Mutating a nanobody against a bacterial cyclophilin-like protein

The target was a bacterial cyclophilin TM1367-like domain-containing protein, or possibly one domain of it: MTKKQIMLDFGGLVLEAELFDTAIAKRFEAHLPYTVSLTQWGEELYGSVGIDLGEENPVPDIPAGGIAYSRRGNYVCIFFGQTPAWPVEHIGRIAGDQWERLVENPGLDAVTIR

The binder was a nanobody (VHH) with this starting sequence: AVQLQASGGGFVQPGGSLRLSCAASGFDFSRNIMGWFRQAPGKEREFVSYISGSGRITYYADSVKGRFTISRDNSKNTVYLQMNSLRAEDTATYYCAKIPGPDSINNDGGLIYWGQGTQVTVSS

Backbone model:
């Protein structure tokens, strides 16, 4: 039941987030910190974490501000308006409405997750 | 069911302009990337442009950058392609698409939902 507090550090922009208490989220937490090169795809940022964390309960929709893991590509995915292209593991969320800062800051190309 | 209806094609001289429209239904339009693809005779279908659900983020293939402008009106569930400075090389059937992810553009592996195409012919 204990959620893990984390930070998404994009350099000049740092967002507060939390990881859920799911199996994939716990496996994701176990390899913190990450430094991830990001690609923007519409209103989504994603990049490979380089680790196969498996698959437990992929879902077809992630709310804005959601953090997900995709076994396809071993991606961490950060959604701020985009619907996932395929079902993904919902592993966490950005606190409150801080995700709106991502719409305002195009060109983010890396994140440190800690 | 996803339905996409593209329109606005026609004959135009080089240097001319056309505006394509695509009416969409059957999905949450404002949360989905919409785009345009085209297919010339004897060629594979190719990516032209996409626009994010909110309309804030756009992307263009190099061959059309600076000449084409994608837009959307979420209150009308419609996406548009303004085509300016048209060239003979732009002659193709243009398809409106709901684009699920980046793999759909580069390797044709995603679940792209296609409409019926509209013919654009650029000829003197």
């Amino acid at each position: 039941m204990t959620k893990k507090q984390i930070m998404l550090d994009f350099g000049g922009l740092v967002l507060e987030a939390e990881l859920f208490d799911t199996a994939i989220a716990k496996r994701f937490e176990a390899h913190l910190p990450y430094t991830v090169s990001l690609t923007q795809w519409g209103e989504e940022l994603y990049g490979s974490v380089g680790i196969d964390l498996g698959e437990e309960n992929p879902v077809p929709d992630i709310p804005a501000g959601g953090i997900a893991y995709s076994r396809r590509g071993n991606y961490v995915c950060i959604f701020f308006g985009q619907t996932p292209a395929w079902p993904v593991e919902h592993i966490g969320r950005i606190a409150g409405d801080q995700w709106e800062r991502l719409v305002e800051n195009p060109g983010l190309d890396a994140v440190t997750i800690r | 069911a996803v339905q996409l209806q593209a329109s606005g094609g026609g004959f135009v001289q080089p240097g001319g302009s056309l505006r394509l429209s695509c009416a969409a239904s059957g999905f949450d339009f404002s949360r989905n990337i919409m785009g345009w693809f085209r297919q010339a005779p004897g060629k594979e279908r190719e990516f032209v442009s996409y626009i994010s659900g909110s309309g804030r983020i756009t992307y263009y293939a190099d061959s059309v950058k600076g000449r084409f402008t994608i837009s959307r009106d979420n209150s009308k569930n419609t996406v548009y392609l303004q085509m300016n400075s048209l060239r003979a090389e732009d002659t193709a059937t243009y398809y409106c698409a709901k684009i699920p992810g980046p793999d759909s553009i580069n390797n044709d592996g995603g679940l792209i939902y296609w409409g019926q195409g509209t013919q654009v012919t650029v000829s003197s």

The target site consisted mostly of loops and strands, with aromatic residues (W41, Y46, W86), charged ones (E43, D61, R72) and a polar stretch from G81 to T83. Residues are numbered sequentially along each chain, without an antibody numbering scheme. All structures and effects on binding were computed, and none has been tested experimentally. Each variant was compared with its parent, the best design up to that point. The starting nanobody could not be placed on the target with confidence.

Y50L/P100F, which altered CDR2 and CDR3 together, ranked worse than the starting design and was dropped. It removed an aromatic ring from one loop and put one in place of a proline in the other. Neither design had a reliable pose, so contacts could not explain the difference.

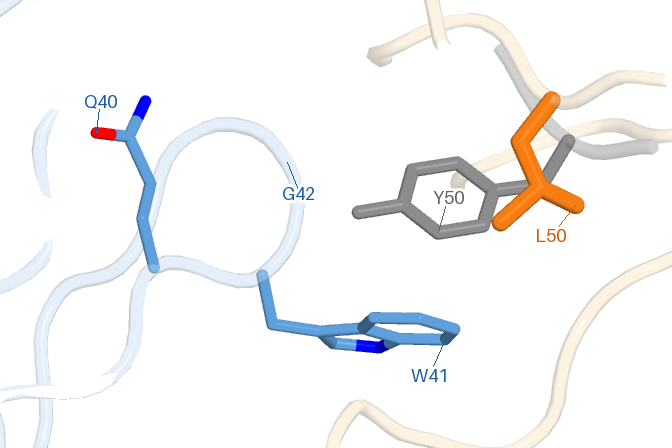
Y50L is shown with target Q40, W41 and G42, with the old side chain in gray, the new one in orange and target residues in blue. In every panel, a dashed line is a polar contact in that particular model; the text counts only contacts that most of the models share.

I105L, in CDR3, was predicted to be neutral, and the parent kept its isoleucine. The mutation only moved the branch point of a hydrophobic side chain, and the binding mode remained uncertain.

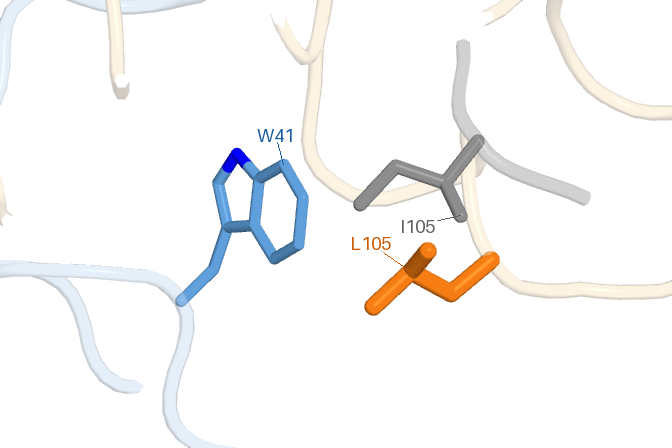
I105L is shown with target W41.

S52R, in CDR2, was predicted to be deleterious and was not kept. A small hydroxyl side chain became long, flexible and positively charged, but without a dependable pose before or after, the cause of the decline was unclear.

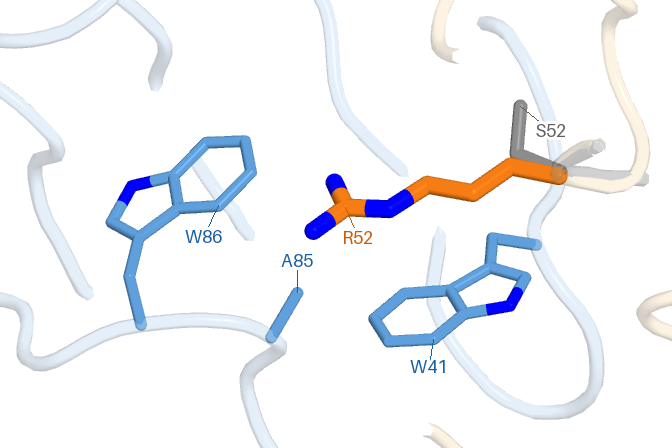
S52R is shown with target W41, A85 and W86, with the old binder laid onto the new pose.

I33V/G101H ranked better and became the parent. The nanobody now had a well-defined pose, in which V33 of CDR1 rested against target W41 and H101 of CDR3 lay against target W41, Y46, A85 and W86. Histidine offered these aromatic neighbors a flat ring where glycine had no side chain, and the shorter valine may have eased the approach to the tryptophan. Because the mutations arrived together, neither could be given the credit.

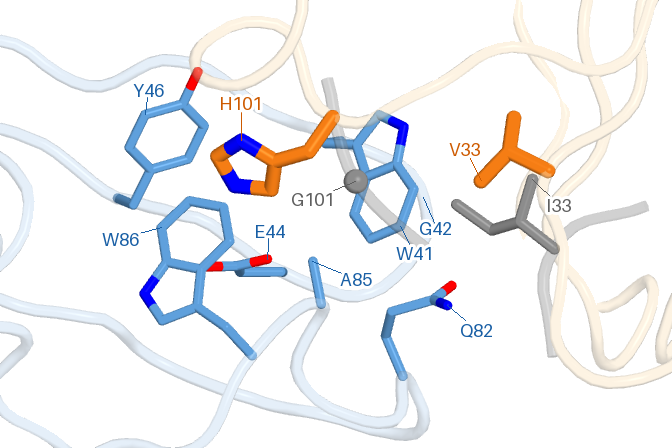
I33V/G101H is shown with target residues including W41, Y46, A85 and W86.

With H101Y, the nanobody was predicted to bind worse, so histidine stayed. The parent's ring had sat among target W41, Y46, A85 and W86, whereas the variant had no clear placement. Tyrosine is also aromatic, but its hydroxyl extends its reach and needs a partner if buried, which may have suited this space poorly.

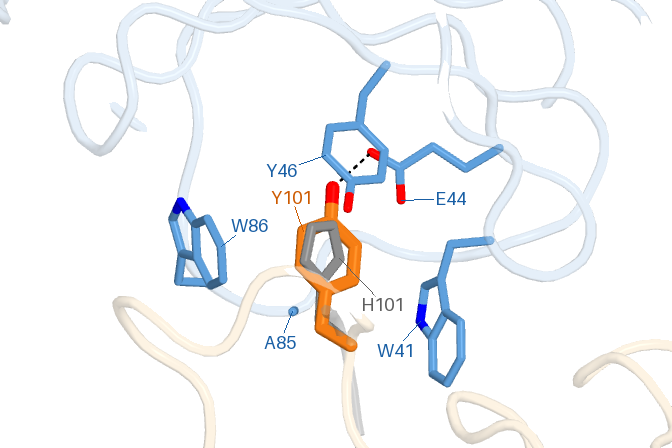
H101Y is shown with target W41, E44, Y46, A85 and W86.

The CDR3 mutation D103Q ranked worse and was discarded. The aspartate had formed a salt bridge with target R72 and a hydrogen bond to target Y75, while touching the rings of Y75 and W86. With glutamine the pose became uncertain. An amide can still hydrogen bond, so the lost charge or the added length was a plausible cause.

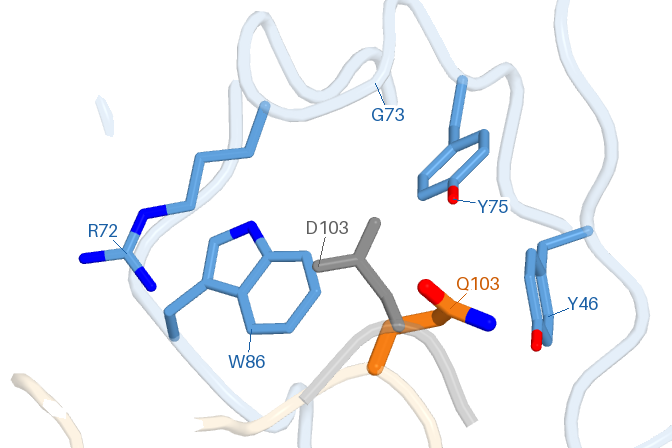
D103Q is shown with target residues including R72, Y75 and W86.

V33Y was predicted to be strongly deleterious. Valine had fitted against target W41, and the tyrosine variant could not be positioned reliably. There was probably too little room beside the tryptophan for a large ring at this CDR1 position, and the parent kept valine.

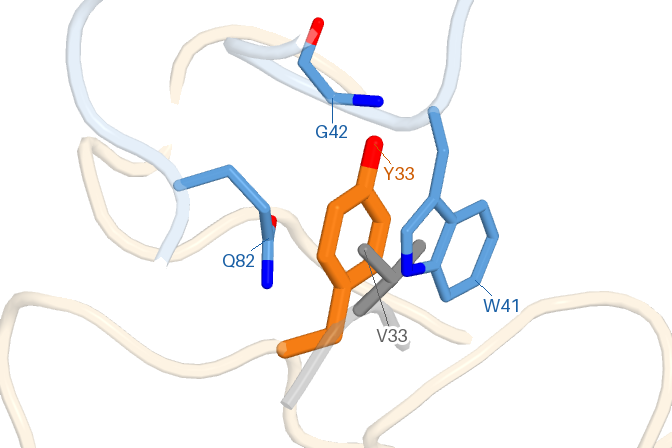
V33Y is shown with target W41, G42 and Q82.

The CDR2 pair Y50W/R56E ranked worse and was set aside. In the parent, Y50 only grazed target Q40, W41 and G42, while R56 made a salt bridge with target E100 and leaned on target V103. The variant lacked a trustworthy pose. Reversing the charge near a target glutamate could have caused repulsion, but the bulkier tryptophan could also have been responsible.

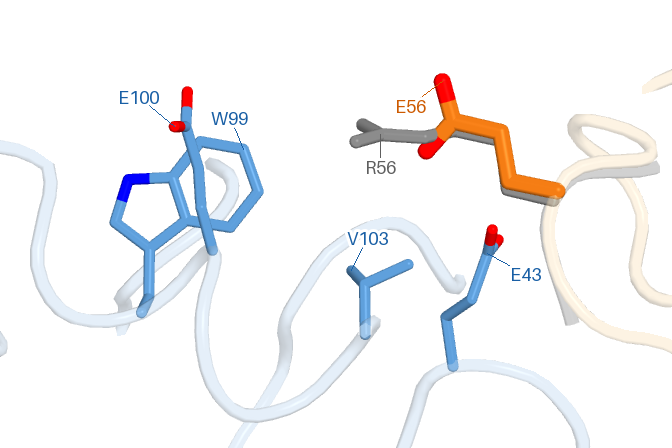
R56E is shown with target E43, W99, E100 and V103.

S54K, also in CDR2, was predicted to bind worse, and serine was retained. Its hydrogen bond to target E43 belonged to a pose that was no longer well supported after the mutation. Lysine might seem a natural partner for glutamate, but it was probably too long to put its charge where the serine had reached.

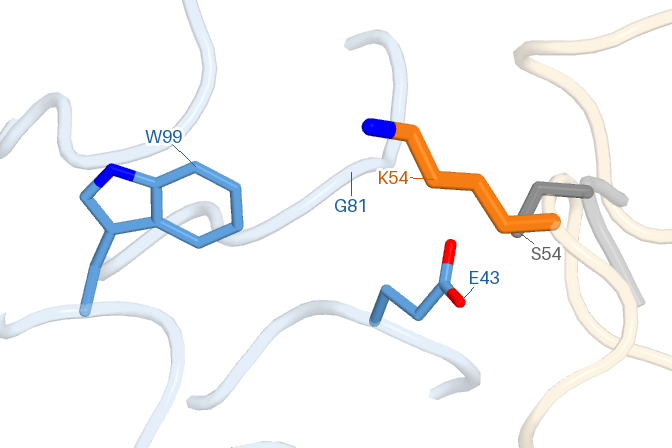
S54K is shown with target E43, G81 and W99.

P100L, in CDR3, was predicted to be beneficial and was carried forward. Leucine preserved the backbone hydrogen bond to target W41 and added a nonpolar contact with target A85. The pose also shifted. Binder R31 traded a hydrogen bond to target T83 for a backbone-to-backbone bond with that residue and gained one to the backbone of target I62. Binder I105 came against target W41, while binder I57 left target E43 and F80. The gain may have come from the new packing, from relieving proline's constraint on the loop, or from both.

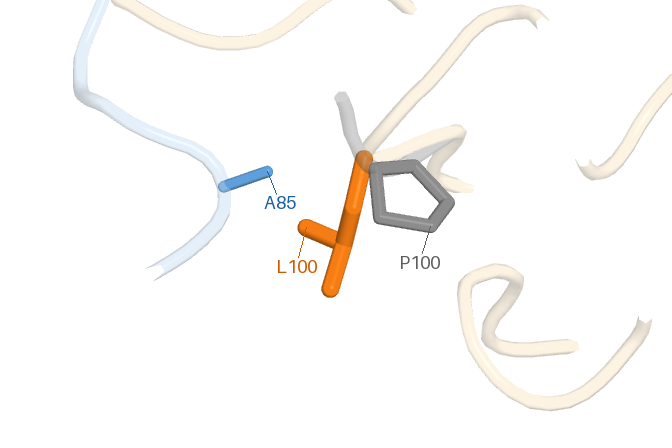
P100L is shown with target A85, with the old binder laid onto the new pose.

N32H/V33P, in CDR1, ranked far worse than this new parent and was rejected. N32 had made only glancing contact with target T83, and V33 had lain against target W41. No convincing pose remained. Proline restricts the backbone and removes its amide hydrogen, so it may have distorted the loop, although the histidine's effect could not be separated out.

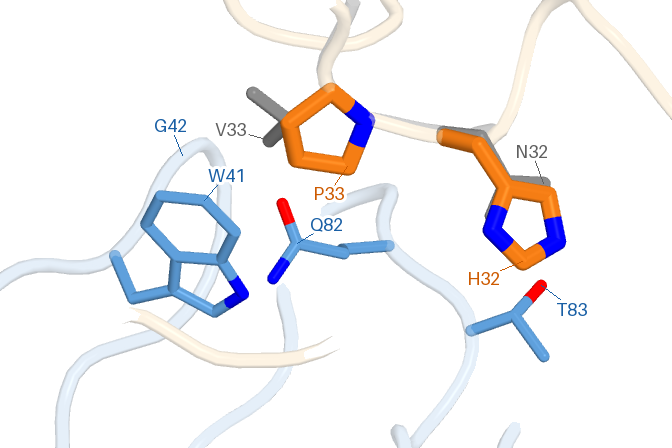
N32H/V33P is shown with target W41, G42, Q82 and T83.

G53S/H101Y was predicted to be deleterious and was not adopted. In the parent, G53 of CDR2 brushed target E43 and H101 sat against target A85 and W86, but the variant's placement was uncertain. The earlier result for H101Y alone made tyrosine a likely contributor, leaving the effect of serine unknown.

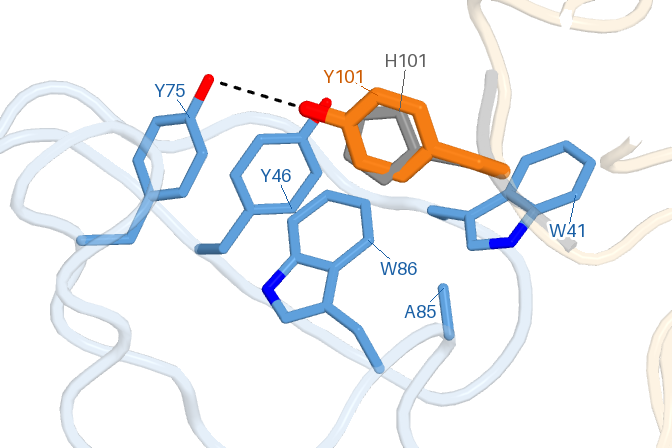
H101Y is shown with target W41, Y46, Y75, A85 and W86.

H101F ranked about level with the parent, which therefore kept histidine. Phenylalanine maintained the contacts with target A85 and W86 and also reached target Y46 and Y75, so broader contact did not guarantee a better rank. Its tolerance here suggested that tyrosine's difficulty lay in the hydroxyl rather than the six-membered ring.

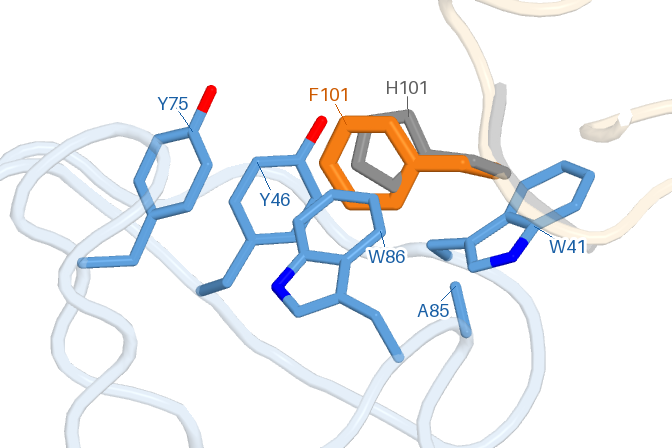
H101F is shown with target W41, Y46, Y75, A85 and W86.

The CDR3 variant I99Y/H101L was predicted to bind far worse and was dropped. I99 had packed against target W41, and H101 against target A85 and W86, but the variant had no dependable binding mode. Tyrosine may have crowded target W41, or leucine may have been a poor substitute for a flat ring. The pair could not distinguish these explanations.

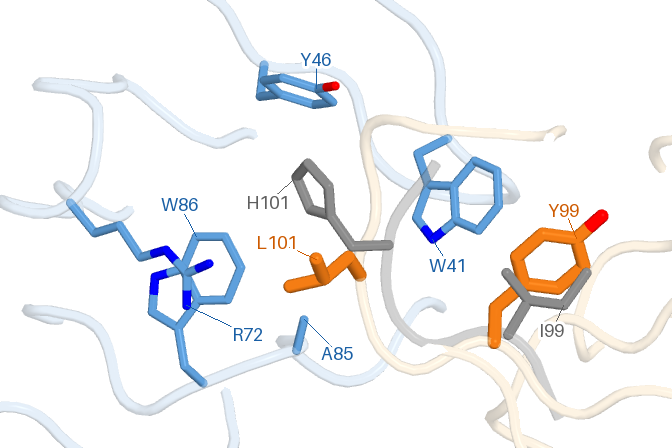
I99Y/H101L is shown with target W41, Y46, R72, A85 and W86.

D28T, in CDR1, was predicted to be neutral and was not retained. Neither aspartate nor threonine made a lasting contact with the target, which probably explained why removing the charge mattered little.

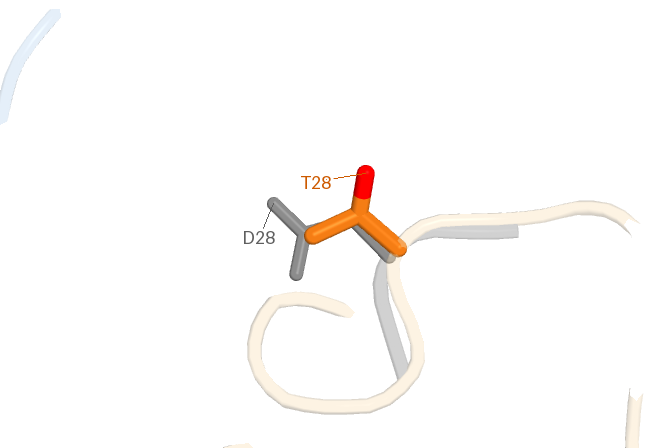
D28T is shown with no target residue close enough to be drawn.

R56Y ranked far better and became the parent. By this stage the CDR2 arginine touched target V103 but no longer made its earlier salt bridge with target E100. Tyrosine lay against target E104 instead. Elsewhere, binder S54 gained packing against target E43, and binder R31 gained packing against target G81 and a hydrogen bond to its backbone. Exchanging a flexible, unpaired charge for a rigid ring may have helped seat both loops, although the local contact alone hardly explained so large a gain.

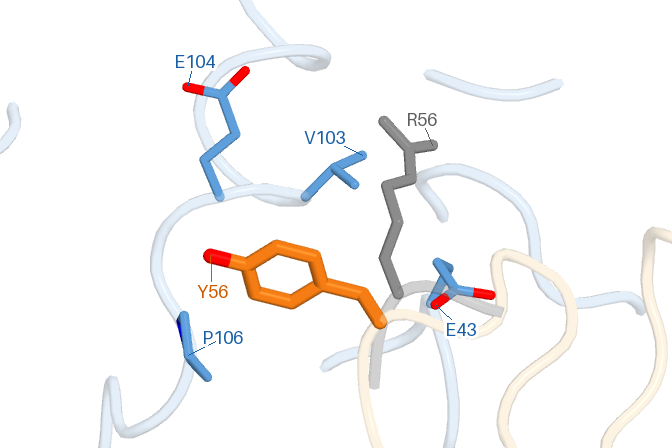
R56Y is shown with target E43, V103, E104 and P106.

V33T/L111W was predicted to be strongly deleterious, leaving the parent unchanged. Threonine still touched target W41 and even added a hydrogen bond to target Q82. In CDR3, however, L111 had rested on target W86, and the tryptophan replacing it found no stable contact. The cost could have come from that lost packing, from bringing a polar group beside target W41, or from both.

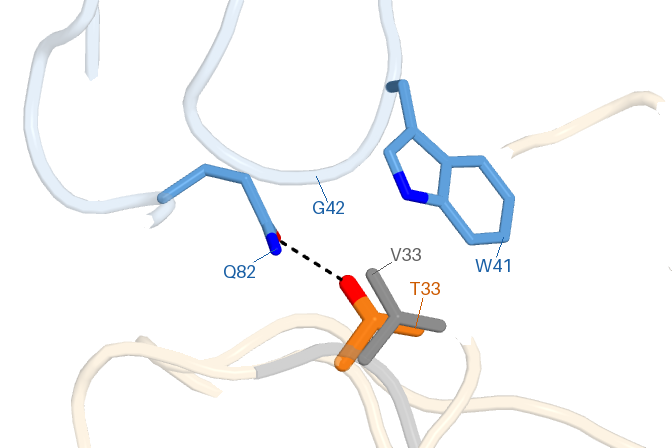
V33T is shown with target W41, G42 and Q82.

S52Y/S104A was predicted to bind better, and both mutations were kept. S52 had touched target G42 and hydrogen bonded to target E43. Tyrosine bonded to the backbone of target Q40 instead and spread its ring over Q40, W41 and G42. Binder I99 gained a backbone hydrogen bond to target W41, while target T83 lost its packing with binder R31 and its hydrogen bond with binder N32. Position 104 in CDR3 had no persistent target contact before or after. Tyrosine thus offered the more visible explanation, but no variant isolated it, and alanine could have acted through loop shape.

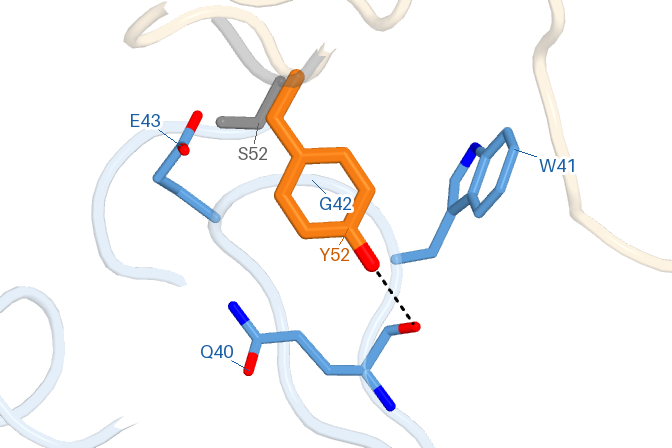
S52Y is shown with target Q40, W41, G42 and E43.

R31K/I99L ranked worse and was discarded. Lysine kept the contact with target G81 and the backbone bonding to target T83, but it lost arginine's salt bridge with target D61 and its hydrogen bonds to the backbones of target I62, G81 and Q82. Leucine reproduced isoleucine's contacts with target W41. This pattern suggested that lysine's amine could not replace arginine's broad guanidinium group despite their equal charge, though a cost from I99L was not excluded.

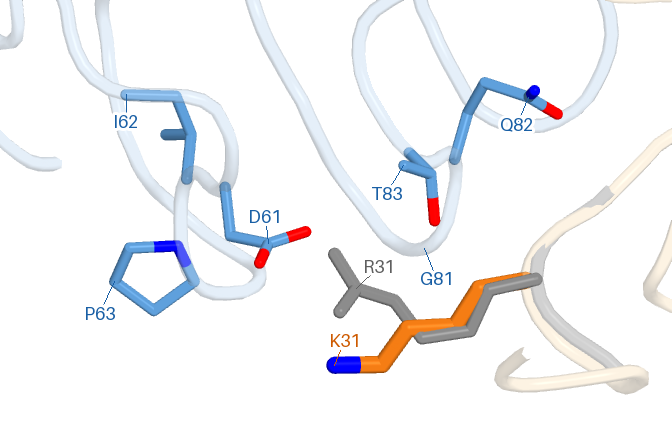
R31K is shown with target D61, I62, P63, G81, Q82 and T83.

The best design overall carried I33V/S52Y/R56Y/P100L/G101H/S104A. It ranked far better than the starting nanobody, and its interface was predicted with confidence.

Its sequence was: AVQLQASGGGFVQPGGSLRLSCAASGFDFSRNVMGWFRQAPGKEREFVSYIYGSGYITYYADSVKGRFTISRDNSKNTVYLQMNSLRAEDTATYYCAKILHPDAINNDGGLIYWGQGTQVTVSS

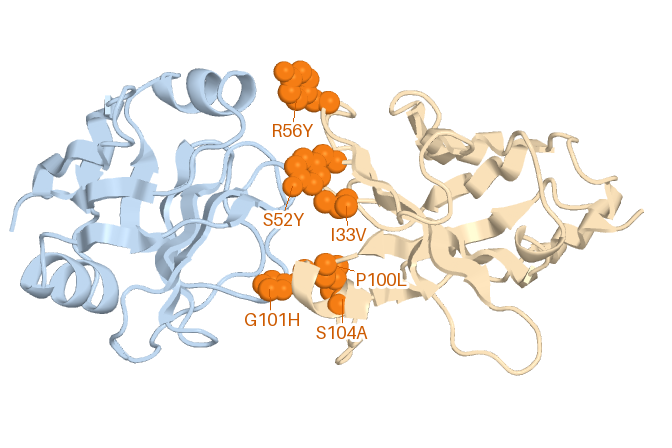
The final complex is shown with the target in pale blue, the binder in pale orange and the side chains that differ from the start as orange spheres.

The predictions favored a binder that surrounded target W41 with nonpolar and aromatic side chains. Binder V33, Y50, Y52, I99, P102 and I105 all packed against it, and the backbones of I99 and L100 hydrogen bonded to it. Nearby, binder L100 covered target A85 and binder L111 covered target W86. Position 101 suited a flat ring without a hydroxyl, either phenylalanine or histidine, and in the final model the histidine also hydrogen bonded to target Y46.

Around this core, the favored binder had arginine at 31 to engage target D61 and the neighboring backbone, and a small polar serine at 54 to meet target E43. Tyrosine was strongly preferred to arginine at 56, and aspartate was preferred to glutamine at 103, although neither position featured among the final model's main contacts.

The predictions argued against a large ring at binder position 33, tyrosine at 101, and long positive side chains at 52 or 54. Proline or threonine at 33, lysine at 31, tyrosine at 99, leucine at 101 and tryptophan at 111 also looked best avoided, with less certainty because each was tried only alongside another mutation.